Side-chain swaps in a minibinder against a PAS domain-containing protein

An arginine sits on a loop beside a patch of nonpolar side chains in the target, a PAS domain-containing protein from Thalassospira alkalitolerans. A 77-residue minibinder is modelled against this site. All structures, and all verdicts on whether a swap helps, harms or leaves binding alone, come from computation rather than measurement.

Target sequence: MEMLLDKLPDNAPQAACDLLDFWHRSRQEDGLPSRTEFSPTHLGPWLDDISIYEYVPSKNDFQIVIDGENIVKMMGEDWRGGYAREIDFRSDTSIHSALSVVRETEQPQIHLIHIFRKDWSRGVRLLMPVLRPCVGKKDVLQVFMAVFPIEFAADTDPFY

Starting binder: MSEEFIKKVEELAEIMKKFLENHGDYEAIEVIDKKLKEKEYSALYRFLEFAFHQFSNDGFDEEREKDFEEAYKLKNQ

Modelled complex:
């Protein structure tokens, strides 16, 4: 279960706010950030909180090429090499649809999601489109997914 | 953390540093060197994995994909 948000919640972790701000500052002209700026050198504080989906045109699907350690802990398994449709089928989620909208609009999305592990019930999910340059080939679209746990009091929970 | 994992990560770090030097990315080299000095091998593996996927189609070949898969398995022993 997922809810699209217009902005980060007021109680969002500072790490989520900083990462989304970094995405906006990393834009190339009117286009998407490049992996040149959205690099591990600059993403150091967030590397364990990030999974990367790479668009695979022949399948019209997104493959996880990096699965962040904290995301693996939240999901309960490592999905490296898996596809968004497989995750959606197994987990009854809508990540492929969300990734597709991000790819088509070239704009980030912010979600409030359920985390089905018993230790976390809510998460803020950022989907941030990024281009990976390829020498002599068309740039590859990636979507960086970051997930941060978030808590609400019962009377402020948007899902309630 | 196994000695086998540490040795593999150190090998990959040296290979990545040579690649980064050829591309003039001395900031990334400095990060790698700091993690080696401080023996932050798990964090170094993560950094190297991201860097590899950044450059995988720029002459960082299929052999390196196998090396990172091996390192991943060693990390999770």
């Amino acid at each position: 279960m997922e809810m699209l948000l217009d902005k980060l919640p007021d109680n969002a972790p500072q790490a989520a706010c900083d990462l989304l701000d970094f995405w906006h500052r990393s834009r190339q002209e009117d286009g998407l950030p490049s992996r040149t700026e959205f690099s591990p050198t600059h993403l150091g504080p967030w590397l364990d909180d990030i999974s990367i989906y790479e668009y695979v045109p022949s399948k019209n699907d997104f493959q996880i090429v990096i699965d962040g350690e904290n995301i693996v802990k939240m999901m309960g398994e490592d999905w490296r090499g898996g596809y968004a449709r497989e995750i959606d089928f197994r987990s009854d989620t809508s990540i492929h649809s969300a990734l597709s909208v991000v790819r088509e609009t070239e704009q980030p999305q912010i979600h409030l999601i359920h985390i089905f592990r018993k230790d976390w019930s809510r998460g803020v999910r950022l989907l941030m489109p990024v281009l990976r340059p390829c020498v002599g080939k068309k740039d590859v679209l990636q979507v960086f997914m970051a997930v941060f746990p978030i808590e609400f009091a019962a009377d402020t929970d948007p899902f309630y | 953390m196994s000695e086998e994992f540490i040795k593999k990560v150190e090998e990959l770090a040296e290979i990545m540093k040579k690649f980064l030097e050829n591309h003039g990315d001395y900031e990334a080299i400095e990060v790698i060197d700091k993690k080696l000095k401080e023996k932050e091998y798990s964090a170094l593996y993560r950094f190297l994995e991201f860097a590899f996927h950044q450059f995988s189609n720029d002459g960082f070949d299929e052999e390196r994909e196998k090396d990172f898969e091996e390192a991943y398995k060693l990390k999770n022993q």

What happens when the binder's third helix takes F to Q at position 50? Predicted affinity decreases. F50 lies against target P40, L47, I50, I52 and I66, with its backbone hydrogen-bonded to target R35. Glutamine bonds to the L47 backbone but loses I50, I52 and R35, suggesting that this patch prefers a large nonpolar ring.

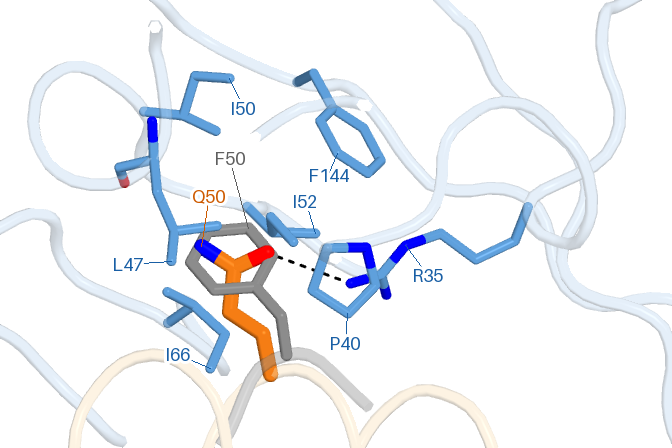
F to Q at position 50, with the old side chain gray, the new one orange and target residues including L47, I50 and I52 blue. Throughout, dashed lines are the polar contacts of just the one model drawn; only those that persist from model to model count as bonds in the text.

How does H to D at position 53, on the same helix, fare? Predicted affinity increases, and this mutant becomes the running best. Histidine rests on target V65 and I66. Aspartate keeps I66 and adds a salt bridge to target R35 and a hydrogen bond to target Q142, while binder N57 bonds to target R132. These gains seem to outweigh the like charge of nearby target E54.

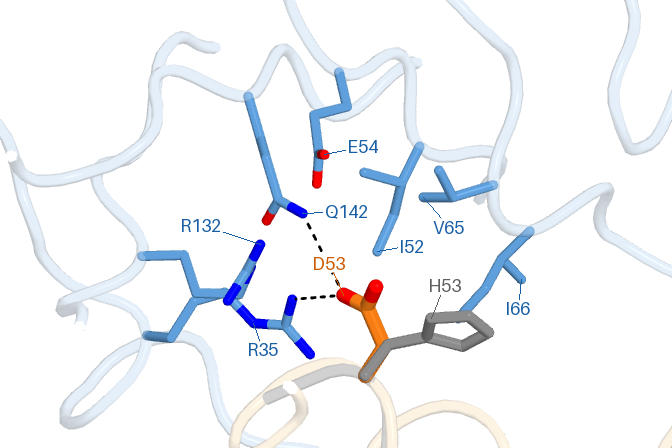
H to D at position 53, with target R35, E54 and Q142.

What does R to T at position 46 do? Predicted affinity holds about steady, and the swap is not kept. Threonine still touches target L47 and replaces the salt bridge to target D48 with a hydrogen bond, apparently an adequate substitute.

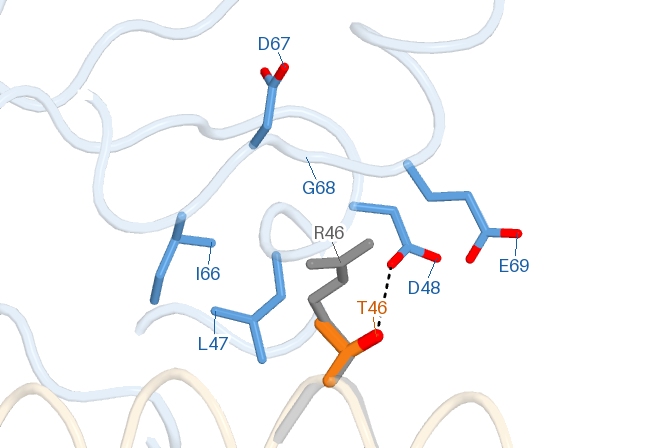
R to T at position 46, with target L47 and D48.

What follows from I to V at position 32, E to K at position 49 and N to D at position 57? Predicted affinity decreases. E49 touches target I66 and pairs with target R80, whereas lysine loses both contacts and brings positive charge near R80, a plausible cost. D57 turns the hydrogen bond with target R132 into a salt bridge, and position 32 makes no lasting contact.

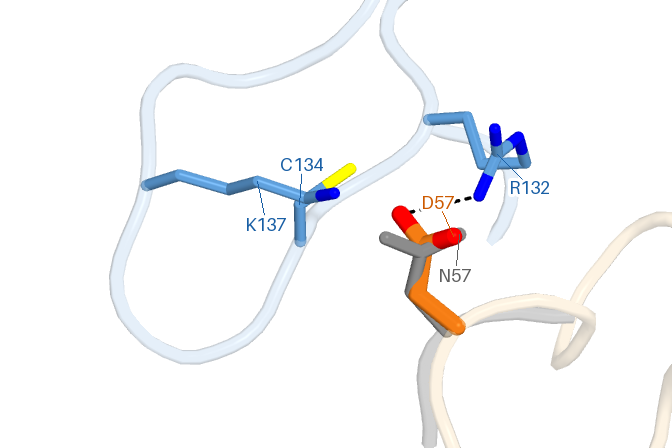
N to D at position 57, with target R132, C134 and K137.

And I to V at position 15, F to V at position 19 and F to T at position 60? Predicted affinity is little changed, so the running best stands. None of these residues, in the first helix and a loop, consistently reaches the target before or after, although binder N57 loses its bond to target R132.

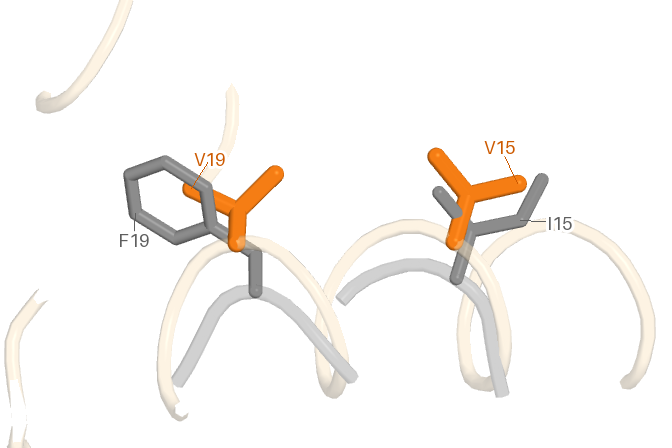
I to V at position 15 and F to V at position 19, with no target residue close enough to draw.

How about E to I at position 49, F to I at position 50 and Y to R at position 72? Together they decrease predicted affinity. Isoleucine at 49 touches target R80 without the salt bridge, and isoleucine at 50 no longer reaches target L47 or I50. In the fourth helix, R72 gives up a hydrogen bond to target D78 and sits near the like-charged R80. Any of these could contribute.

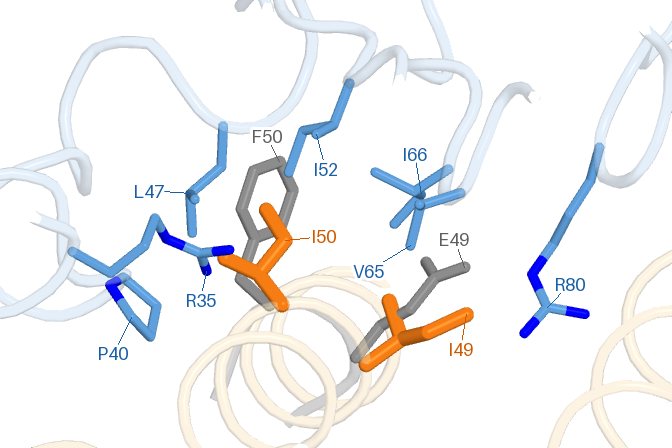
F to I at position 50 and E to I at position 49, with target L47, I66 and R80.

What comes of E to L at position 49, S to K at position 56 and D to S at position 58? Predicted affinity increases, and all three swaps join the running best. Leucine stays on target I66 without the R80 salt bridge, and K56 loses serine's bond to target R132. However, where D58 only grazed target V135, S58 bonds to the backbone of target P133, and binder N57 gains a backbone-to-backbone bond with V135. A better-seated binder loop may be the reason, though no swap is isolated.

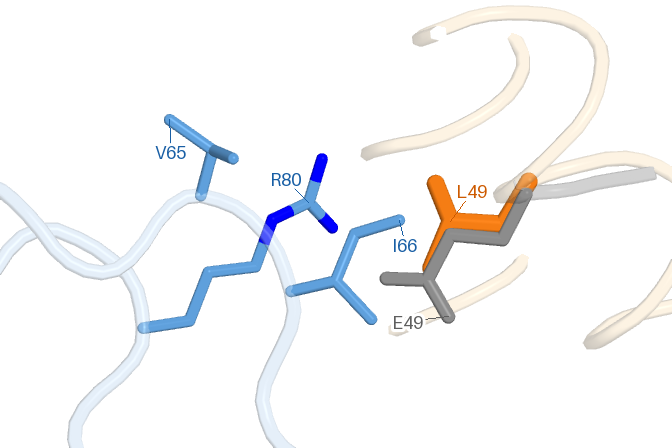
E to L at position 49, with target V65, I66 and R80.

What if E to K at position 27, L to K at position 49 and N to D at position 57 come together? This mutant's predicted affinity decreases. K27, in the second helix, nearly loses contact with target T41, and K49 keeps target I66 but puts positive charge beside target R80. Salt bridges from D57 to target R132 and K137 apparently do not compensate.

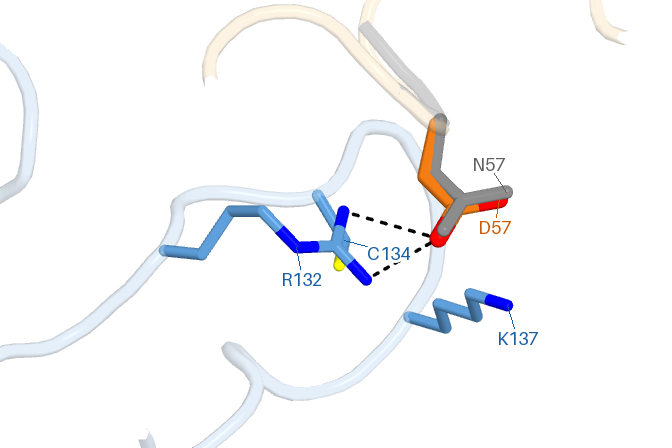
N to D at position 57, with target R132, C134 and K137.

What is the effect of A to G at position 51? Predicted affinity decreases. Both residues merely brush target P40, so the contacts offer no explanation. Glycine may make the third helix less stable.

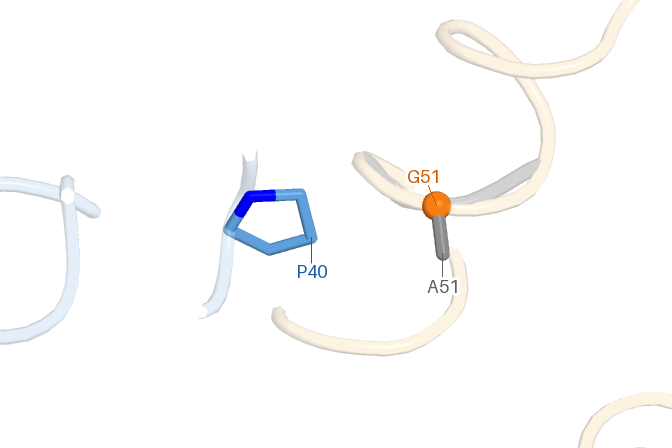
A to G at position 51, with target P40.

How do F to Y at position 50, D to E at position 53 and Q to G at position 54 fare? They decrease predicted affinity. Y50 retains the ring's contacts and adds bonds to the backbone of target L47 and I50, while E53 preserves salt bridges to target R35 and R132. G54 loses glutamine's bond to the R35 backbone and its fit against target R35 and S39. That loss is a possible cause, but the other swaps cannot be cleared.

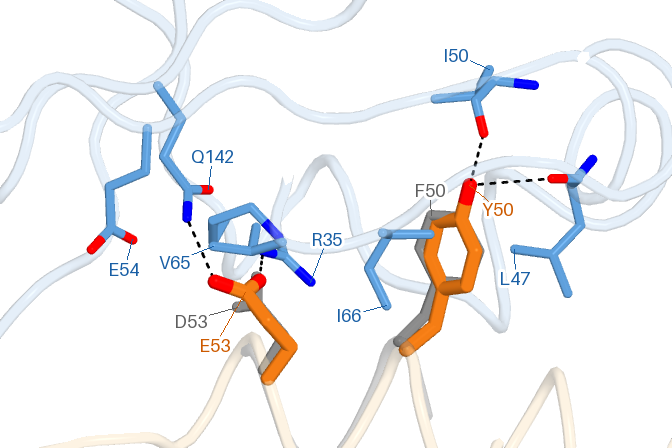
F to Y at position 50 and D to E at position 53, with target R35, L47, I50 and Q142.

What does F to T at position 60 do alone? Predicted affinity decreases. Neither side chain has a lasting target contact, yet binder L49 leaves target I66 and binder N57 loses its bond to target R132. The effect may be indirect, though the earlier mutant with this swap lost that same bond at no evident cost.

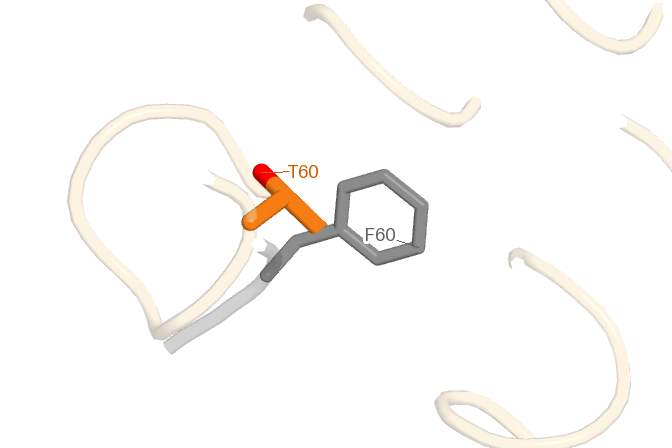
F to T at position 60, with no target residue close enough to draw.

And N to D at position 57 by itself? Predicted affinity stays about level, and the swap is not carried forward. Aspartate keeps target C134 and V135 and forms salt bridges with target R132 and K137. The cost of stripping water from these charges may cancel the benefit of pairing them.

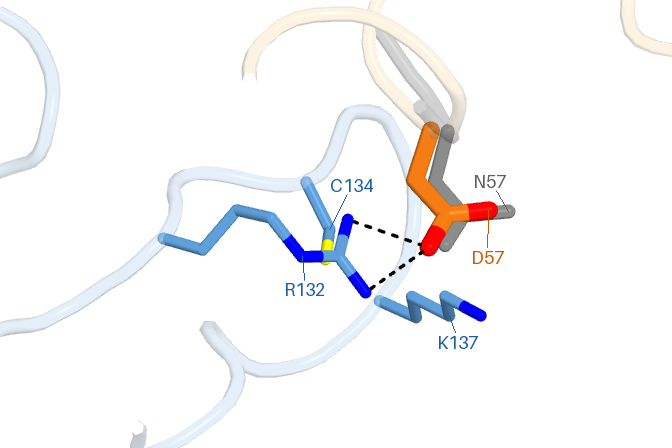
N to D at position 57, with target R132, C134 and K137.

What about S to E at position 58, in the same loop? The swap decreases predicted affinity. Glutamate leans on target V135 instead of bonding to the backbone of target P133, so a small neutral side chain may fit better here.

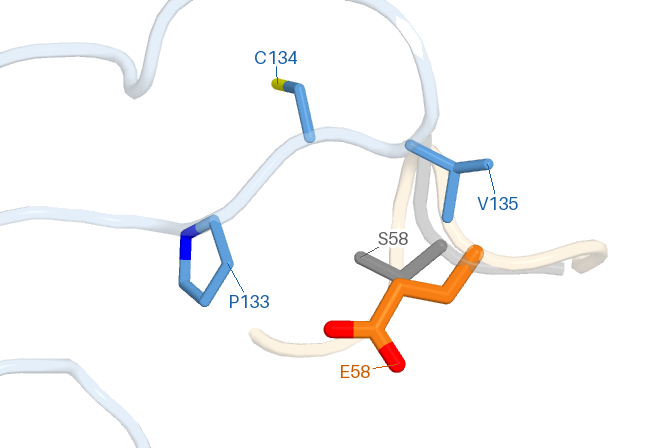
S to E at position 58, with target P133, C134 and V135.

What results from R to N at position 46, F to G at position 47 and Q to D at position 54? Predicted affinity decreases sharply, and the binder can no longer be placed reliably, leaving its new contacts unknown. Previously, R46 met target D48 and E69, F47 covered target P40, T41 and L47, and Q54 held target R35. Changing all three probably removes too much of the third helix's binding face.

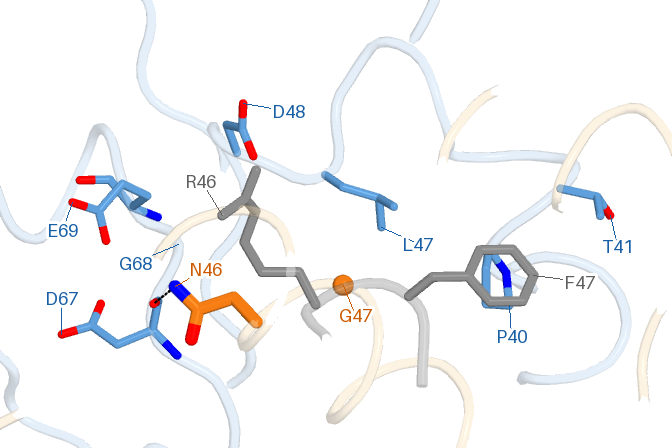
R to N at position 46 and F to G at position 47, with target P40, T41, L47 and D48.

How does the fourth helix take K to I at position 75? Predicted affinity is essentially unchanged, and the running best remains. The salt bridge to target E69 disappears, isoleucine only skims target R80, and binder N76 bonds to R80. Binder L49, S58 and Y72 also lose interactions, suggesting that these are not indispensable.

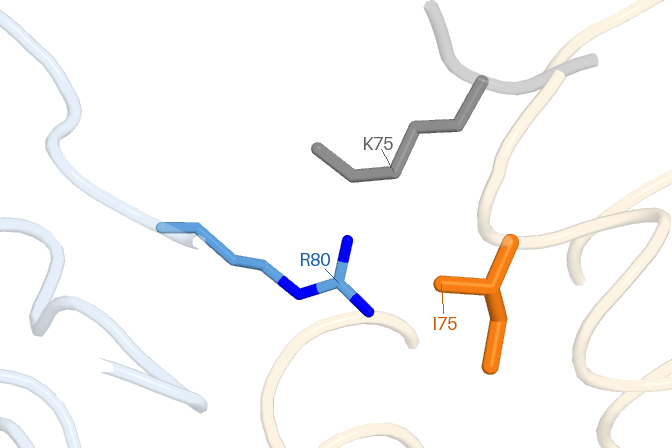
K to I at position 75, with target R80 and the old binder laid onto the new pose.

What happens with R to H at position 46? Predicted affinity decreases. Arginine pairs with target D48 and rests on target E69, while histidine scarcely reaches either. Since the tolerated threonine bonded to D48, a polar link there may matter more than charge.

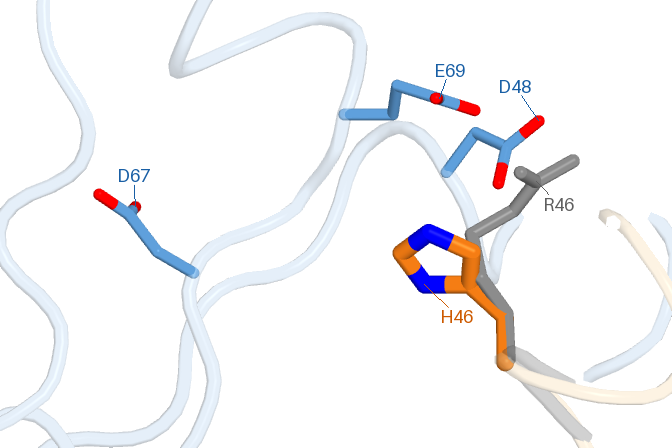
R to H at position 46, with target D48, D67 and E69.

What do Q to E at position 54, N to D at position 57 and S to D at position 58 bring? Predicted affinity decreases for this mutant. All three positions lose hydrogen bonds to the target backbone, at R35, V135 and P133 respectively. New salt bridges, from D57 to target R132 and binder K56 to target E54, seem insufficient to replace them.

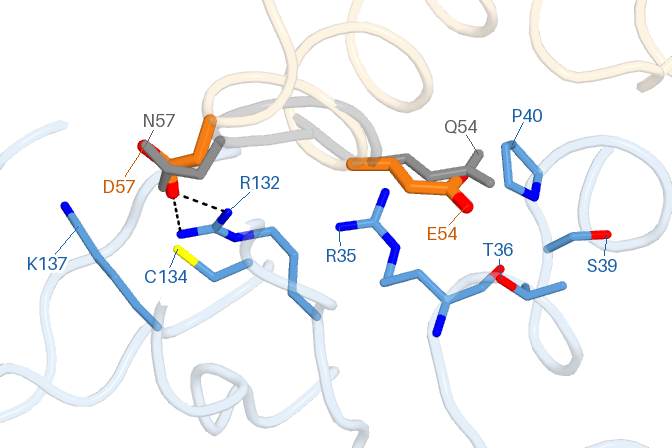
Q to E at position 54 and N to D at position 57, with target R35, R132 and C134.

The best design overall carries E to L at position 49, H to D at position 53, S to K at position 56 and D to S at position 58. Its modelled interface is confident, and its predicted affinity is far above that of the start.

Final binder: MSEEFIKKVEELAEIMKKFLENHGDYEAIEVIDKKLKEKEYSALYRFLLFAFDQFKNSGFDEEREKDFEEAYKLKNQ

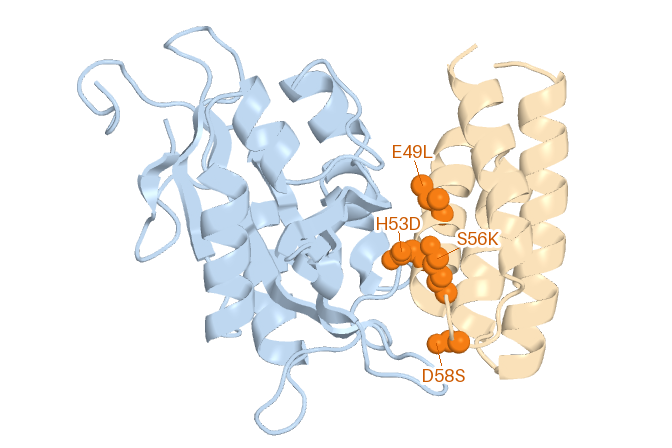
The final complex, with the target pale blue, the binder pale orange and the changed side chains as orange spheres.

The predictions favor an interface carried by the binder's third helix and the following loop. Phenylalanines at 47 and 50 cover the nonpolar patch around target P40 and L47, aspartate at 53 meets target R35, R132 and Q142, and glutamine at 54 holds the R35 backbone. Position 46 suits a side chain that can bond to target D48. Leucine at 49 and serine at 58 belong to a favorable combination, while 57 accepts asparagine or aspartate.

The predictions discourage glutamine at 50, histidine at 46, glycine at 51, glutamate at 58 and a lone threonine swap at 60. Less certainly, because the evidence comes from combined swaps, they also argue against positive charge near target R80 and against stripping the side chains from binder positions 47 and 54.